# Side-chain changes in a nanobody directed at FlaF

The target was the flagellar biosynthesis regulator FlaF from Elioraea.

Target sequence: MTLNHGFILSSPEAFASTAERLLAAGDDLVARSKAFGDQQALWGEVLAAIAASGDTLPSALRDDLLRLAALVLEDLEEVEPDLALHVTVNRAMRDGLGEG

Starting nanobody, numbered sequentially along the chain: QVQLVESGGGSVQAGGSLRLSCAASGQISILYTMGWFRQAPGKEREGVAALYRSDGSTYYADSVKGRFTVSLDNAKNTVYLQMNSLKPEDTALYYCAAKVFGGGGPFRVGIYDYWGQGTQVTVSA

Predicted complex (target, then binder):
Amino acid sequence: MTLNHGFILSSPEAFASTAERLLAAGDDLVARSKAFGDQQALWGEVLAAIAASGDTLPSALRDDLLRLAALVLEDLEEVEPDLALHVTVNRAMRDGLGEG
Amino acid sequence: QVQLVESGGGSVQAGGSLRLSCAASGQISILYTMGWFRQAPGKEREGVAALYRSDGSTYYADSVKGRFTVSLDNAKNTVYLQMNSLKPEDTALYYCAAKVFGGGGPFRVGIYDYWGQGTQVTVSA
Repeated sequence: MTLNHGFILSSPEAFASTAERLLAAGDDLVARSKAFGDQQALWGEVLAAIAASGDTLPSALRDDLLRLAALVLEDLEEVEPDLALHVTVNRAMRDGLGEG
Repeated sequence: QVQLVESGGGSVQAGGSLRLSCAASGQISILYTMGWFRQAPGKEREGVAALYRSDGSTYYADSVKGRFTVSLDNAKNTVYLQMNSLKPEDTALYYCAAKVFGGGGPFRVGIYDYWGQGTQVTVSA
């Protein structure tokens, strides 16, 4: 399910698969670094999609997506990103964008 | 990460009122929607009321419109459900729930990320 006619986000599967890679990485620091890089790229795409949407995106949804993107991208700047935060947010996106 | 604790349940006679509270603690800044669900014996859990924190929008099940009001105290991180004109069919275990993303609508049980333990409301004829 798309969020509106002119607005295209990454698929719900992309959010879910990134969360799965973060969980699967466990204590493997290389896999974890790679998965957080994927998370950064994914949420960069969310920002790009918002920017491309112009006025077609309802303001409440746009503000919600901006809030989540800020939480995610700011946490990725931390020395130790909060894994549970990223998994929770991505699963919420999968569920909210799909039929769940 | 996030804990939700309900309180305020109890027994009342039909026509009475109760106010439920749901205190949120932990990483509450990630929460977008807070809502109330209920489950009567032998029934599936159903949405009752929800509040979107970004703009204060509220949503109600048709069966409770005009009788129930959901509200938020940001200073206490507490959501309330004011239940007026209670009916025997309102008898249920009431759950507070919260979700991180506002998409998917206010009453889909499967998209809520955090749940309380529930508080019983019993309305006698």

All structures and shifts in binding described here were predicted by computation, and none was measured.

## Round 1: F101H and G102I

In the nanobody's CDR3 loop, Phe101 became a more polar histidine and Gly102 a branched isoleucine. The starting design had no reliable placement on FlaF, so their original contacts were unknown. Predicted binding was weaker. The variant could not be placed either, leaving the loss unexplained.

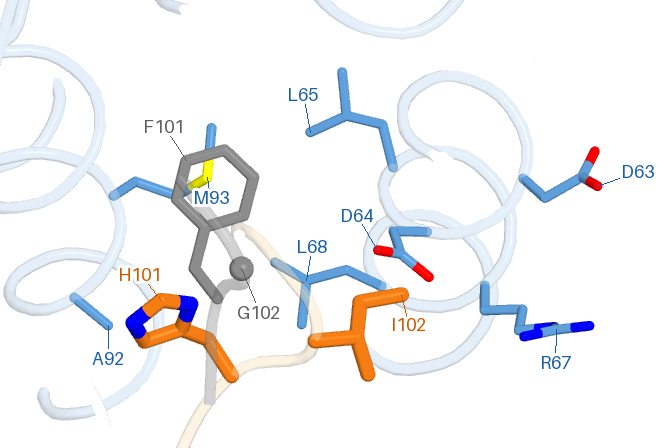
F101H and G102I, with old side chains in gray, new ones in orange and target residues, including Asp64, Leu68 and Met93, in blue. Here and below, any dashes link polar atoms that lie close in one sampled model; the text follows the consensus of the predictions, so the two can differ.

## Round 2: S29R

Ser29, a small CDR1 residue with no assignable partner, was replaced by a long, positively charged arginine. The calculation disfavored the change. The binding geometry remained uncertain and offered no reason why.

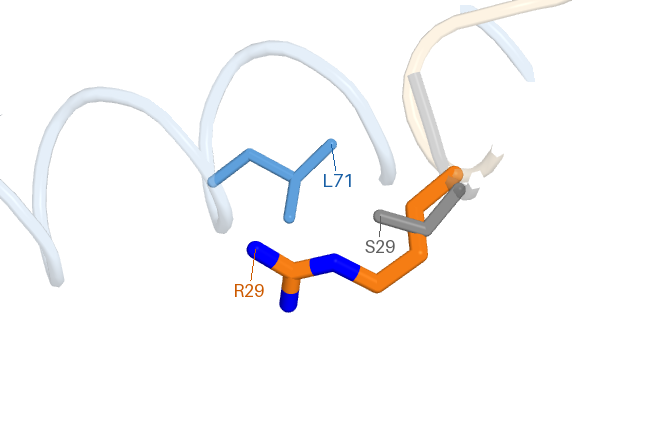
S29R, shown with target Leu71.

## Round 3: L31W, Y32K and V100W

Tryptophans replaced Leu31 in CDR1 and Val100 in CDR3, while CDR1 Tyr32 became lysine. None of the three had established contacts. Together the changes were expected to reduce affinity. Without a dependable complex, the effect of the added bulk could not be separated from that of trading a ring for a charge.

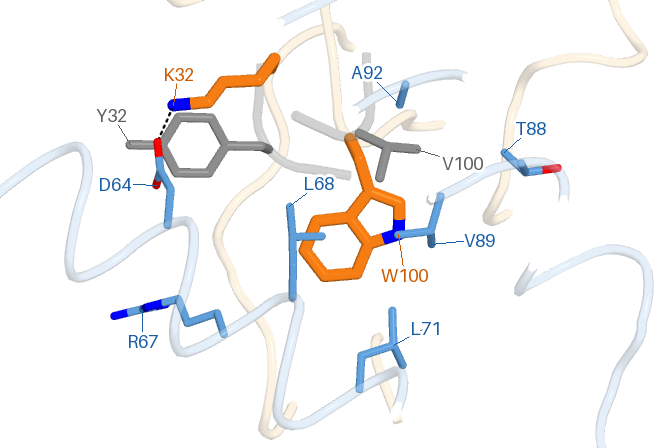
V100W and Y32K, with target residues including Asp64, Arg67, Val89 and Ala92.

## Round 4: R108N

Arg108 in CDR3, whose partners were likewise unknown, became a shorter, neutral asparagine. Predicted binding was essentially unchanged, and the starting design remained the incumbent. The charge seemed to matter little while the nanobody lacked a defined site.

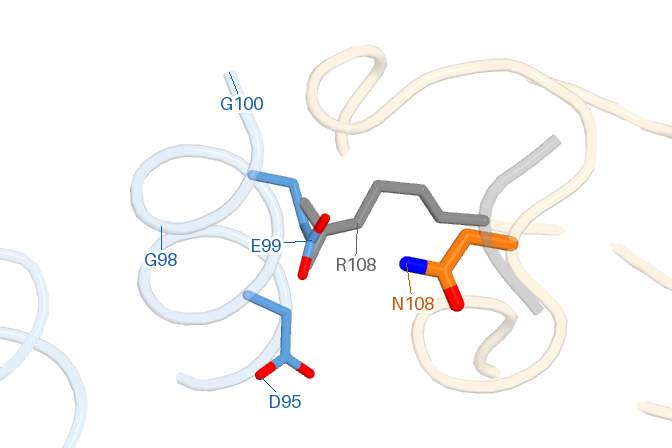
R108N, with target Asp95, Gly98, Glu99 and Gly100.

## Round 5: Q27I

Hydrophobic isoleucine took the place of polar Gln27, a CDR1 residue with no known contact. This variant was expected to be a weaker binder. Its position on the target was too uncertain to suggest a cause.

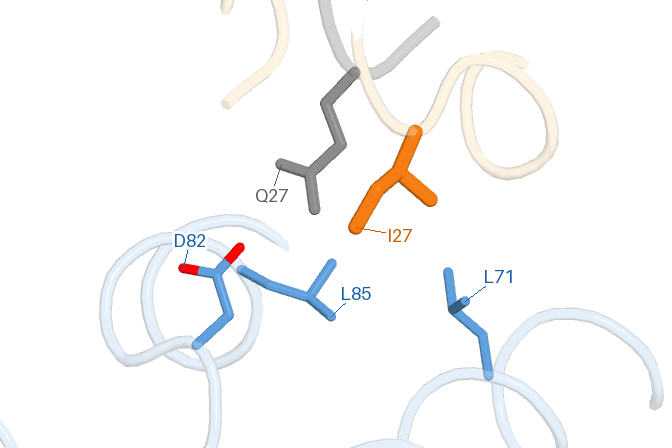
Q27I, with target Leu71, Asp82 and Leu85.

## Round 6: L31E, Y32Q and G102R

Leu31 and Tyr32 in CDR1 became glutamate and glutamine, and Gly102 in CDR3 became arginine, all at positions with undetermined contacts. Predicted binding was reduced. The more polar loops found no convincing fit, and no single change could be blamed.

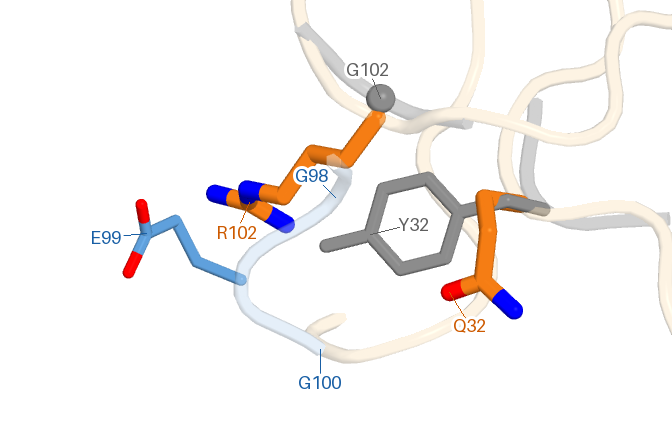
Y32Q and G102R, with the old binder overlaid on the new pose and target Gly98, Glu99 and Gly100 drawn.

## Round 7: S29D, F101K and R108S

This round redistributed charge among residues with unresolved partners: CDR1 Ser29 became aspartate, while CDR3 Phe101 became lysine and Arg108 serine. The combination was disfavored by the calculation and gave no trustworthy complex. As in round 1, losing the Phe101 ring may have contributed, although neither round isolated it.

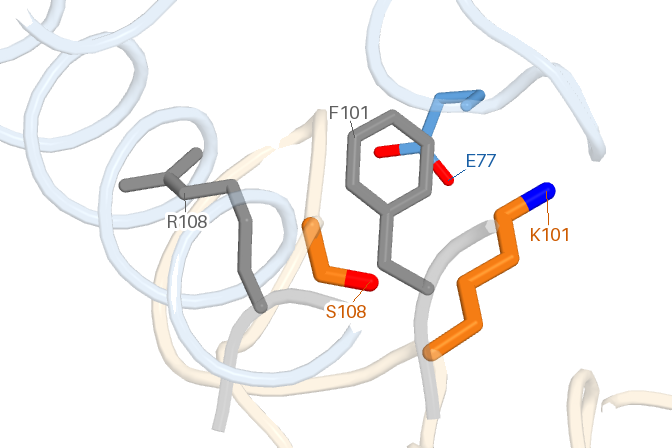
F101K and R108S, with the old binder overlaid on the new pose and target Glu77 drawn.

## Round 8: D55F

Asp55 in CDR2, with no identified partner, exchanged its carboxylate for the ring of phenylalanine. The change was expected to reduce affinity. No reliable contacts emerged to account for this.

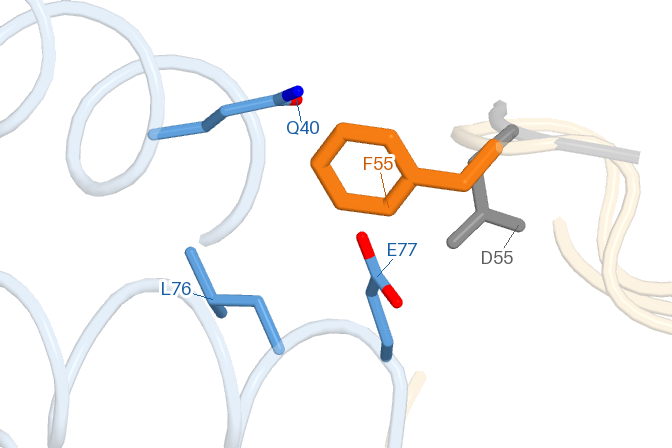
D55F, with the old binder superposed on the new pose, alongside target Gln40, Leu76 and Glu77.

## Round 9: Y114D

At the end of CDR3, Tyr114, whose contacts were undefined, became a small, acidic aspartate. Weaker binding was predicted. The loss of aromatic surface was a possible cause, but the modelled complex was too doubtful to confirm it.

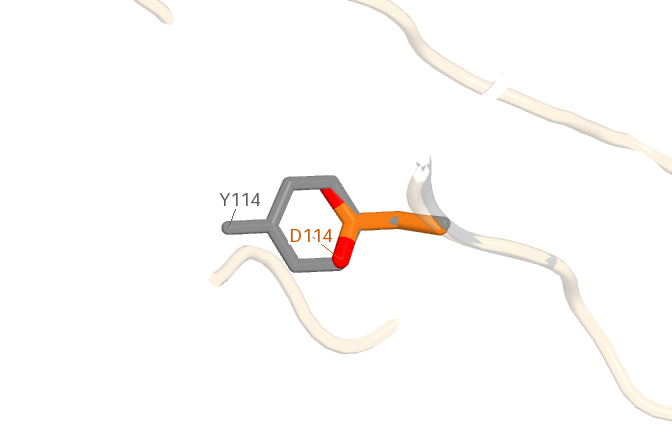
Y114D, with the old binder superposed on the new pose and no target residue near enough to draw.

## Round 10: I30V and V100S

Ile30 in CDR1 was shortened to valine, and Val100 in CDR3 became polar serine. Neither had a known partner. The calculation disfavored the pair, leaving the starting design as the incumbent. Both changes removed hydrophobic surface, though no credible interface linked that to the result.

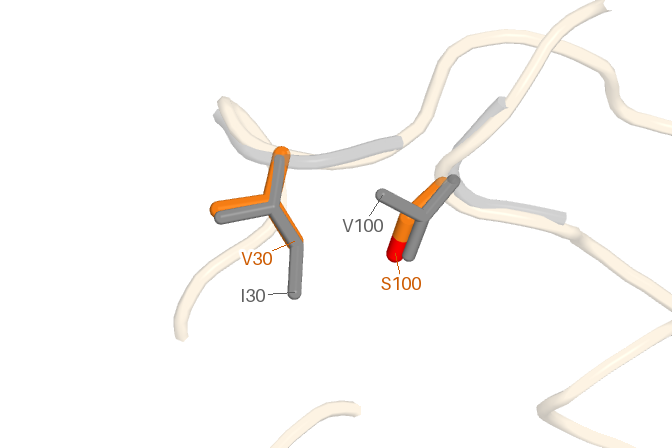
V100S and I30V, with the old binder overlaid on the new pose and no target residue within drawing range.

## Round 11: I30L

Ile30, still without assignable contacts, became its isomer leucine, which branches one carbon farther from the backbone. Predicted binding was improved, and I30L was carried forward.

The nanobody now had a credible position on FlaF, with the backbone of Leu30 hydrogen-bonded to Arg67 on a target helix. Because this bond used the main chain, the side chain probably helped through its shape. Leucine may have let CDR1 settle in a way that the β-branched isoleucine and valine did not.

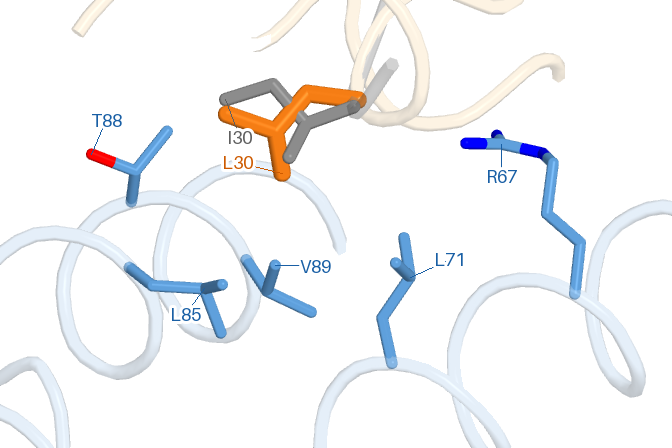
I30L, with target Arg67, Leu71, Leu85, Thr88 and Val89.

## Round 12: S29R, Y52R and D113S

Arginines replaced Ser29 in CDR1 and Tyr52 in CDR2, and serine replaced Asp113 in CDR3. In the incumbent, the Ser29 backbone hydrogen-bonded to target Arg67, Tyr52 had no persistent contact, and Asp113 lay near the like charge of target Asp95. The variant was expected to be a much stronger binder, and all three changes were kept.

Arg29 retained the backbone bond, lay against target Leu71 and formed a salt bridge with target Glu74. Ser113 only grazed target Thr88 and Ala92, Arg52 found no lasting partner, and binder Tyr32 lost a hydrogen bond to the backbone of target Ala60. The new salt bridge and the relief of repulsion near Asp95 were both plausible causes, but neither was isolated. S29R alone had been disfavored in round 2, so any benefit from it apparently depended on Leu30 or the accompanying changes.

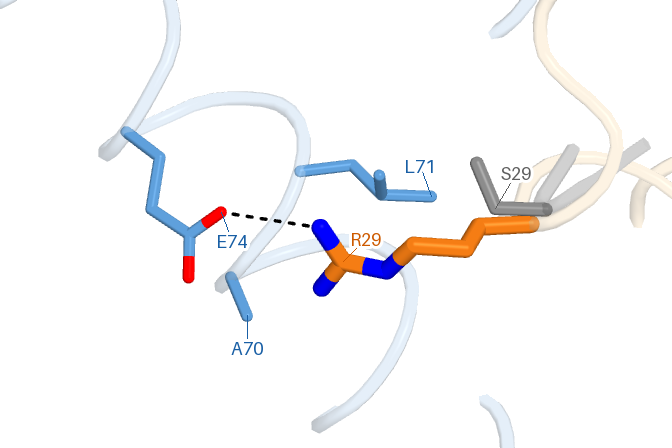
S29R, with target Ala70, Leu71 and Glu74.

## Round 13: F101Y

Changing Phe101 to tyrosine added a hydroxyl to this CDR3 ring. The phenylalanine had nestled between target helices, against Leu61, Asp64, Leu65 and Leu68 on one side and Ala92, Met93, Gly96 and Leu97 on the other. Predicted binding was sharply reduced.

Tyr101 kept most of these neighbours but lost Leu65, while binder Gln1 gained a hydrogen bond to the backbone of target Ala84. The largely nonpolar pocket probably offered the hydroxyl neither room nor a bonding partner, preventing the ring from seating fully.

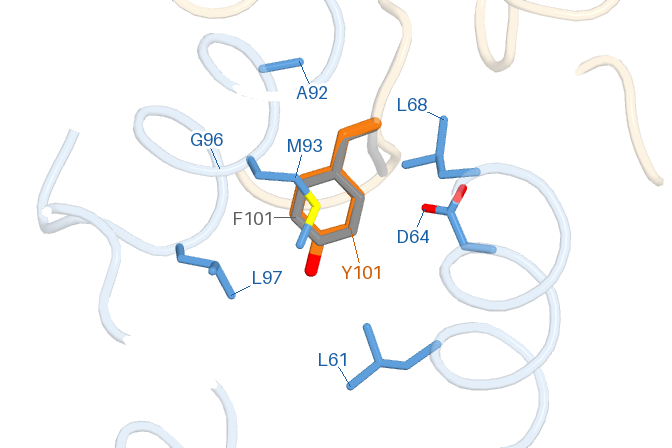
F101Y, with target residues including Leu61, Leu68, Met93 and Leu97.

## Round 14: L30I, Y32I and I111M

In CDR1, Leu30 and Tyr32 both became isoleucine, and in CDR3, Ile111 became methionine. Leu30 had bonded to target Arg67 and touched Leu71, Tyr32 had rested on target Asp64 and Arg67, and Ile111 had lain against target Asp95. The calculation strongly disfavored the set.

Ile30 now met target Leu85, Ile32 kept only Asp64, and Met111 reached target Glu99. Binder Arg29 and Val100 lost their backbone bonds to Arg67, and the salt bridge to target Glu74 broke. Binder Gln27 gained contact with Leu85, and Arg52 formed a salt bridge with Asp64 and a hydrogen bond to the backbone of target Ala60. These gains apparently could not replace the network around Arg67. Reversing I30L was a reasonable suspect, though the other changes may have shared the cost.

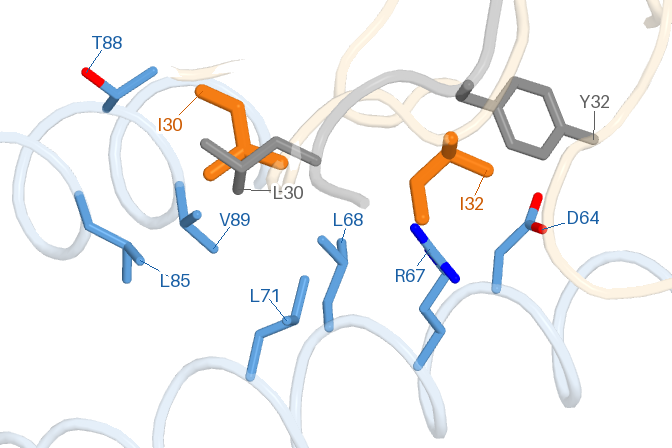
L30I and Y32I, with target residues including Asp64, Arg67, Leu71 and Leu85.

## Round 15: F101P

Proline was substituted for binder Phe101, which occupied the pocket lined by target Leu61, Leu65, Leu68 and Met93. This was expected to reduce affinity greatly. The nanobody could no longer be placed reliably. Proline probably left the pocket underfilled, and its constrained backbone may also have distorted CDR3.

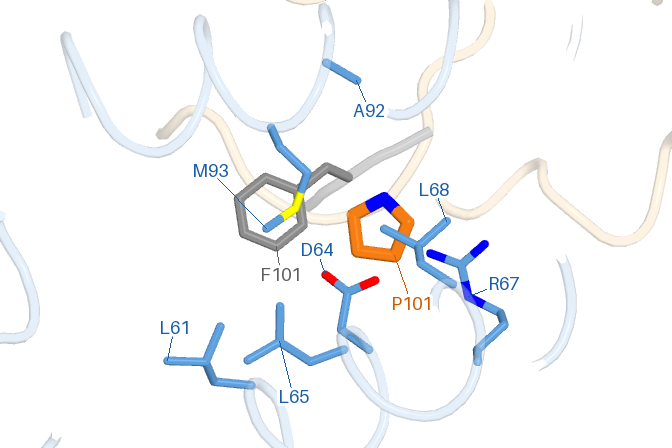
F101P, with the variant overlaid on the earlier design's pose and target residues including Leu61, Leu65, Leu68 and Met93 drawn.

## Round 16: G104A

Gly104 in CDR3, which lightly brushed target Gly96 and Gly100, became alanine. Predicted binding was weaker than the incumbent's.

Ala104 made no consistent contact, and binder Arg108 lost its hydrogen bond to the backbone of target Glu99, although binder Gln1 gained one to the backbone of target Ala84. The added methyl group may have disturbed a loop shape that glycine allowed.

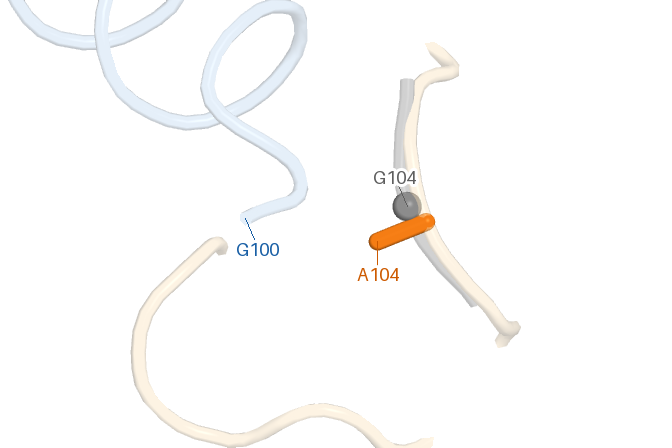
G104A, shown with target Gly100.

## Round 17: P106V and I111N

Within CDR3, Pro106 became valine and Ile111 became asparagine. Pro106 had no stable contact with FlaF, whereas Ile111 leaned on target Asp95. The pair was expected to enhance affinity, and this variant became the incumbent.

Asn111 hydrogen-bonded to the backbone of Asp95, while Val106 remained without a regular partner. An amide plausibly suited this polar spot better than a hydrocarbon, though removing proline could also have helped by relaxing the loop. The bond from binder Arg108 to the backbone of target Glu99 disappeared here too, suggesting that its loss did not by itself explain round 16.

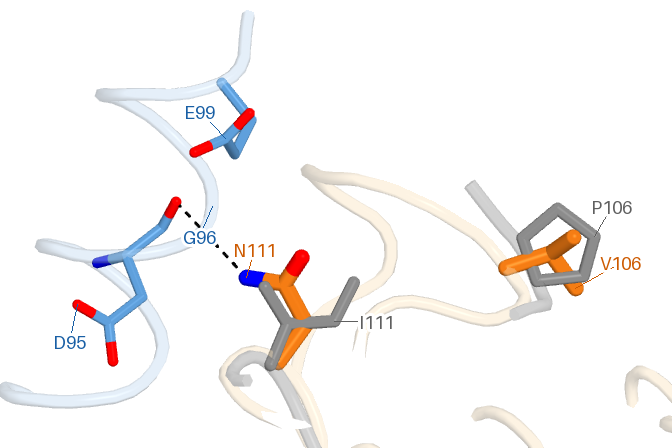
I111N and P106V, with target Asp95, Gly96 and Glu99.

## Round 18: L31V, G103L and G105T

Leu31 in CDR1 became valine, and Gly103 and Gly105 in CDR3 became leucine and threonine. Leu31 had only skimmed target Arg67, Gly103 had marginal contact with target Gly96, and Gly105 had no consistent partner. Much weaker binding was predicted.

Val31 and Thr105 were as uninvolved as their predecessors. Leu103 pressed against target Leu61 and made a main-chain hydrogen bond with the Gly96 backbone, but binder Asn111 lost its bond to target Asp95. Replacing the glycines may have forced CDR3 into a less suitable shape.

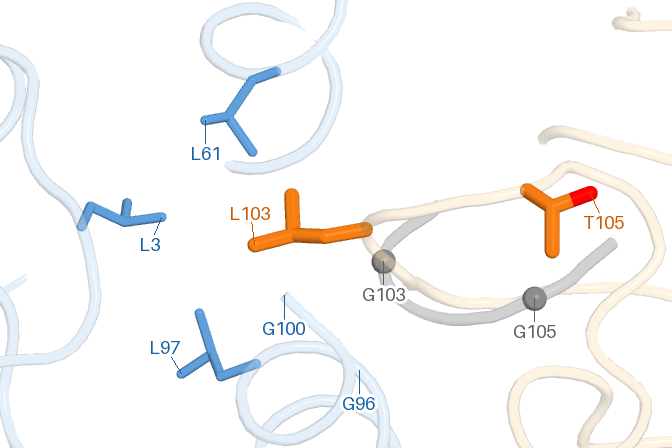
G103L and G105T, with target Leu3, Leu61, Gly96, Leu97 and Gly100.

## Round 19: G103L

Binder Gly103, at the edge of contact with target Gly96, was changed to leucine on its own. The variant was expected to be a far weaker binder, so this change sufficed for a large loss without its companions from round 18.

Leu103 lay against target Leu61 and Leu97 and bonded backbone to backbone with Gly96, while binder Gln27 gained a hydrogen bond to target Asp82. However, the bonds from binder Gly102 to target Asp64 and from binder Asn111 to target Asp95 were lost. The extra packing probably came at the price of displacing the loop around Phe101.

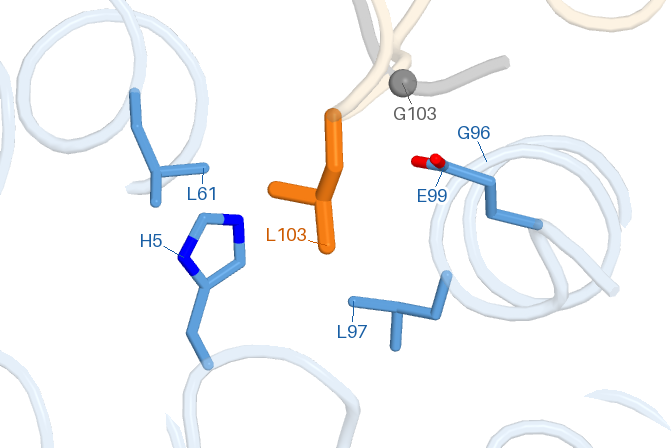
G103L, with target His5, Leu61, Gly96, Leu97 and Glu99.

## The design carrying S29R, I30L, Y52R, P106V, I111N and D113S

The incumbent from round 17 was the best design overall, with a confidently modelled interface and far stronger predicted binding than the starting nanobody.

Final sequence: QVQLVESGGGSVQAGGSLRLSCAASGQIRLLYTMGWFRQAPGKEREGVAALRRSDGSTYYADSVKGRFTVSLDNAKNTVYLQMNSLKPEDTALYYCAAKVFGGGGVFRVGNYSYWGQGTQVTVSA

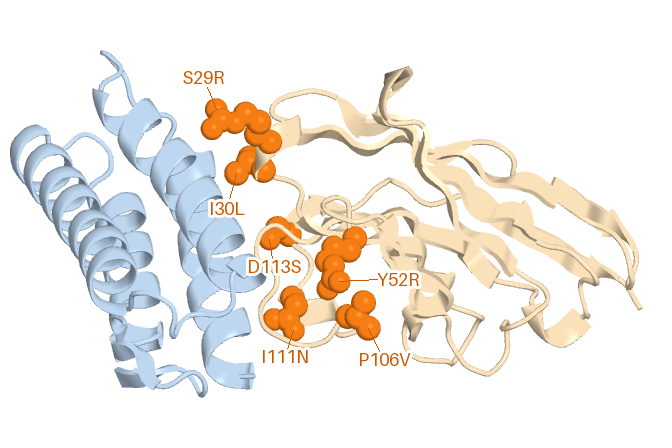
The whole final complex, with the target in pale blue, the binder in pale orange and side chains that differ from the start as orange spheres.

The predictions favored a binder that placed a nonpolar aromatic ring, Phe101, in the pocket between the target's helices. Around it, the backbones of binder Arg29, Leu30 and Val100 bonded to target Arg67, and that of Gly102 bonded to target Asp64. Leucine was preferred at position 30. Further packing came from binder Tyr32 on target Asp64 and Arg67, Val100 on target Val89 and Ala92, Tyr114 on target Thr88, and framework Gln1 on target Ala84.

At the acidic margins of the site, the favored design offered positive or neutral polar side chains: Arg29 for target Glu74, Arg108 for target Glu99, Asn111 for the backbone of target Asp95, and an uncharged serine at position 113. The calculations argued against a hydroxyl-bearing ring or proline at position 101 and against enlarging Gly103 or Gly104. They also pointed, less directly, away from β-branching at position 30 and an acid near Asp95. Added contacts were not favored when they came at the expense of the backbone bonds to Arg67 and Asp64.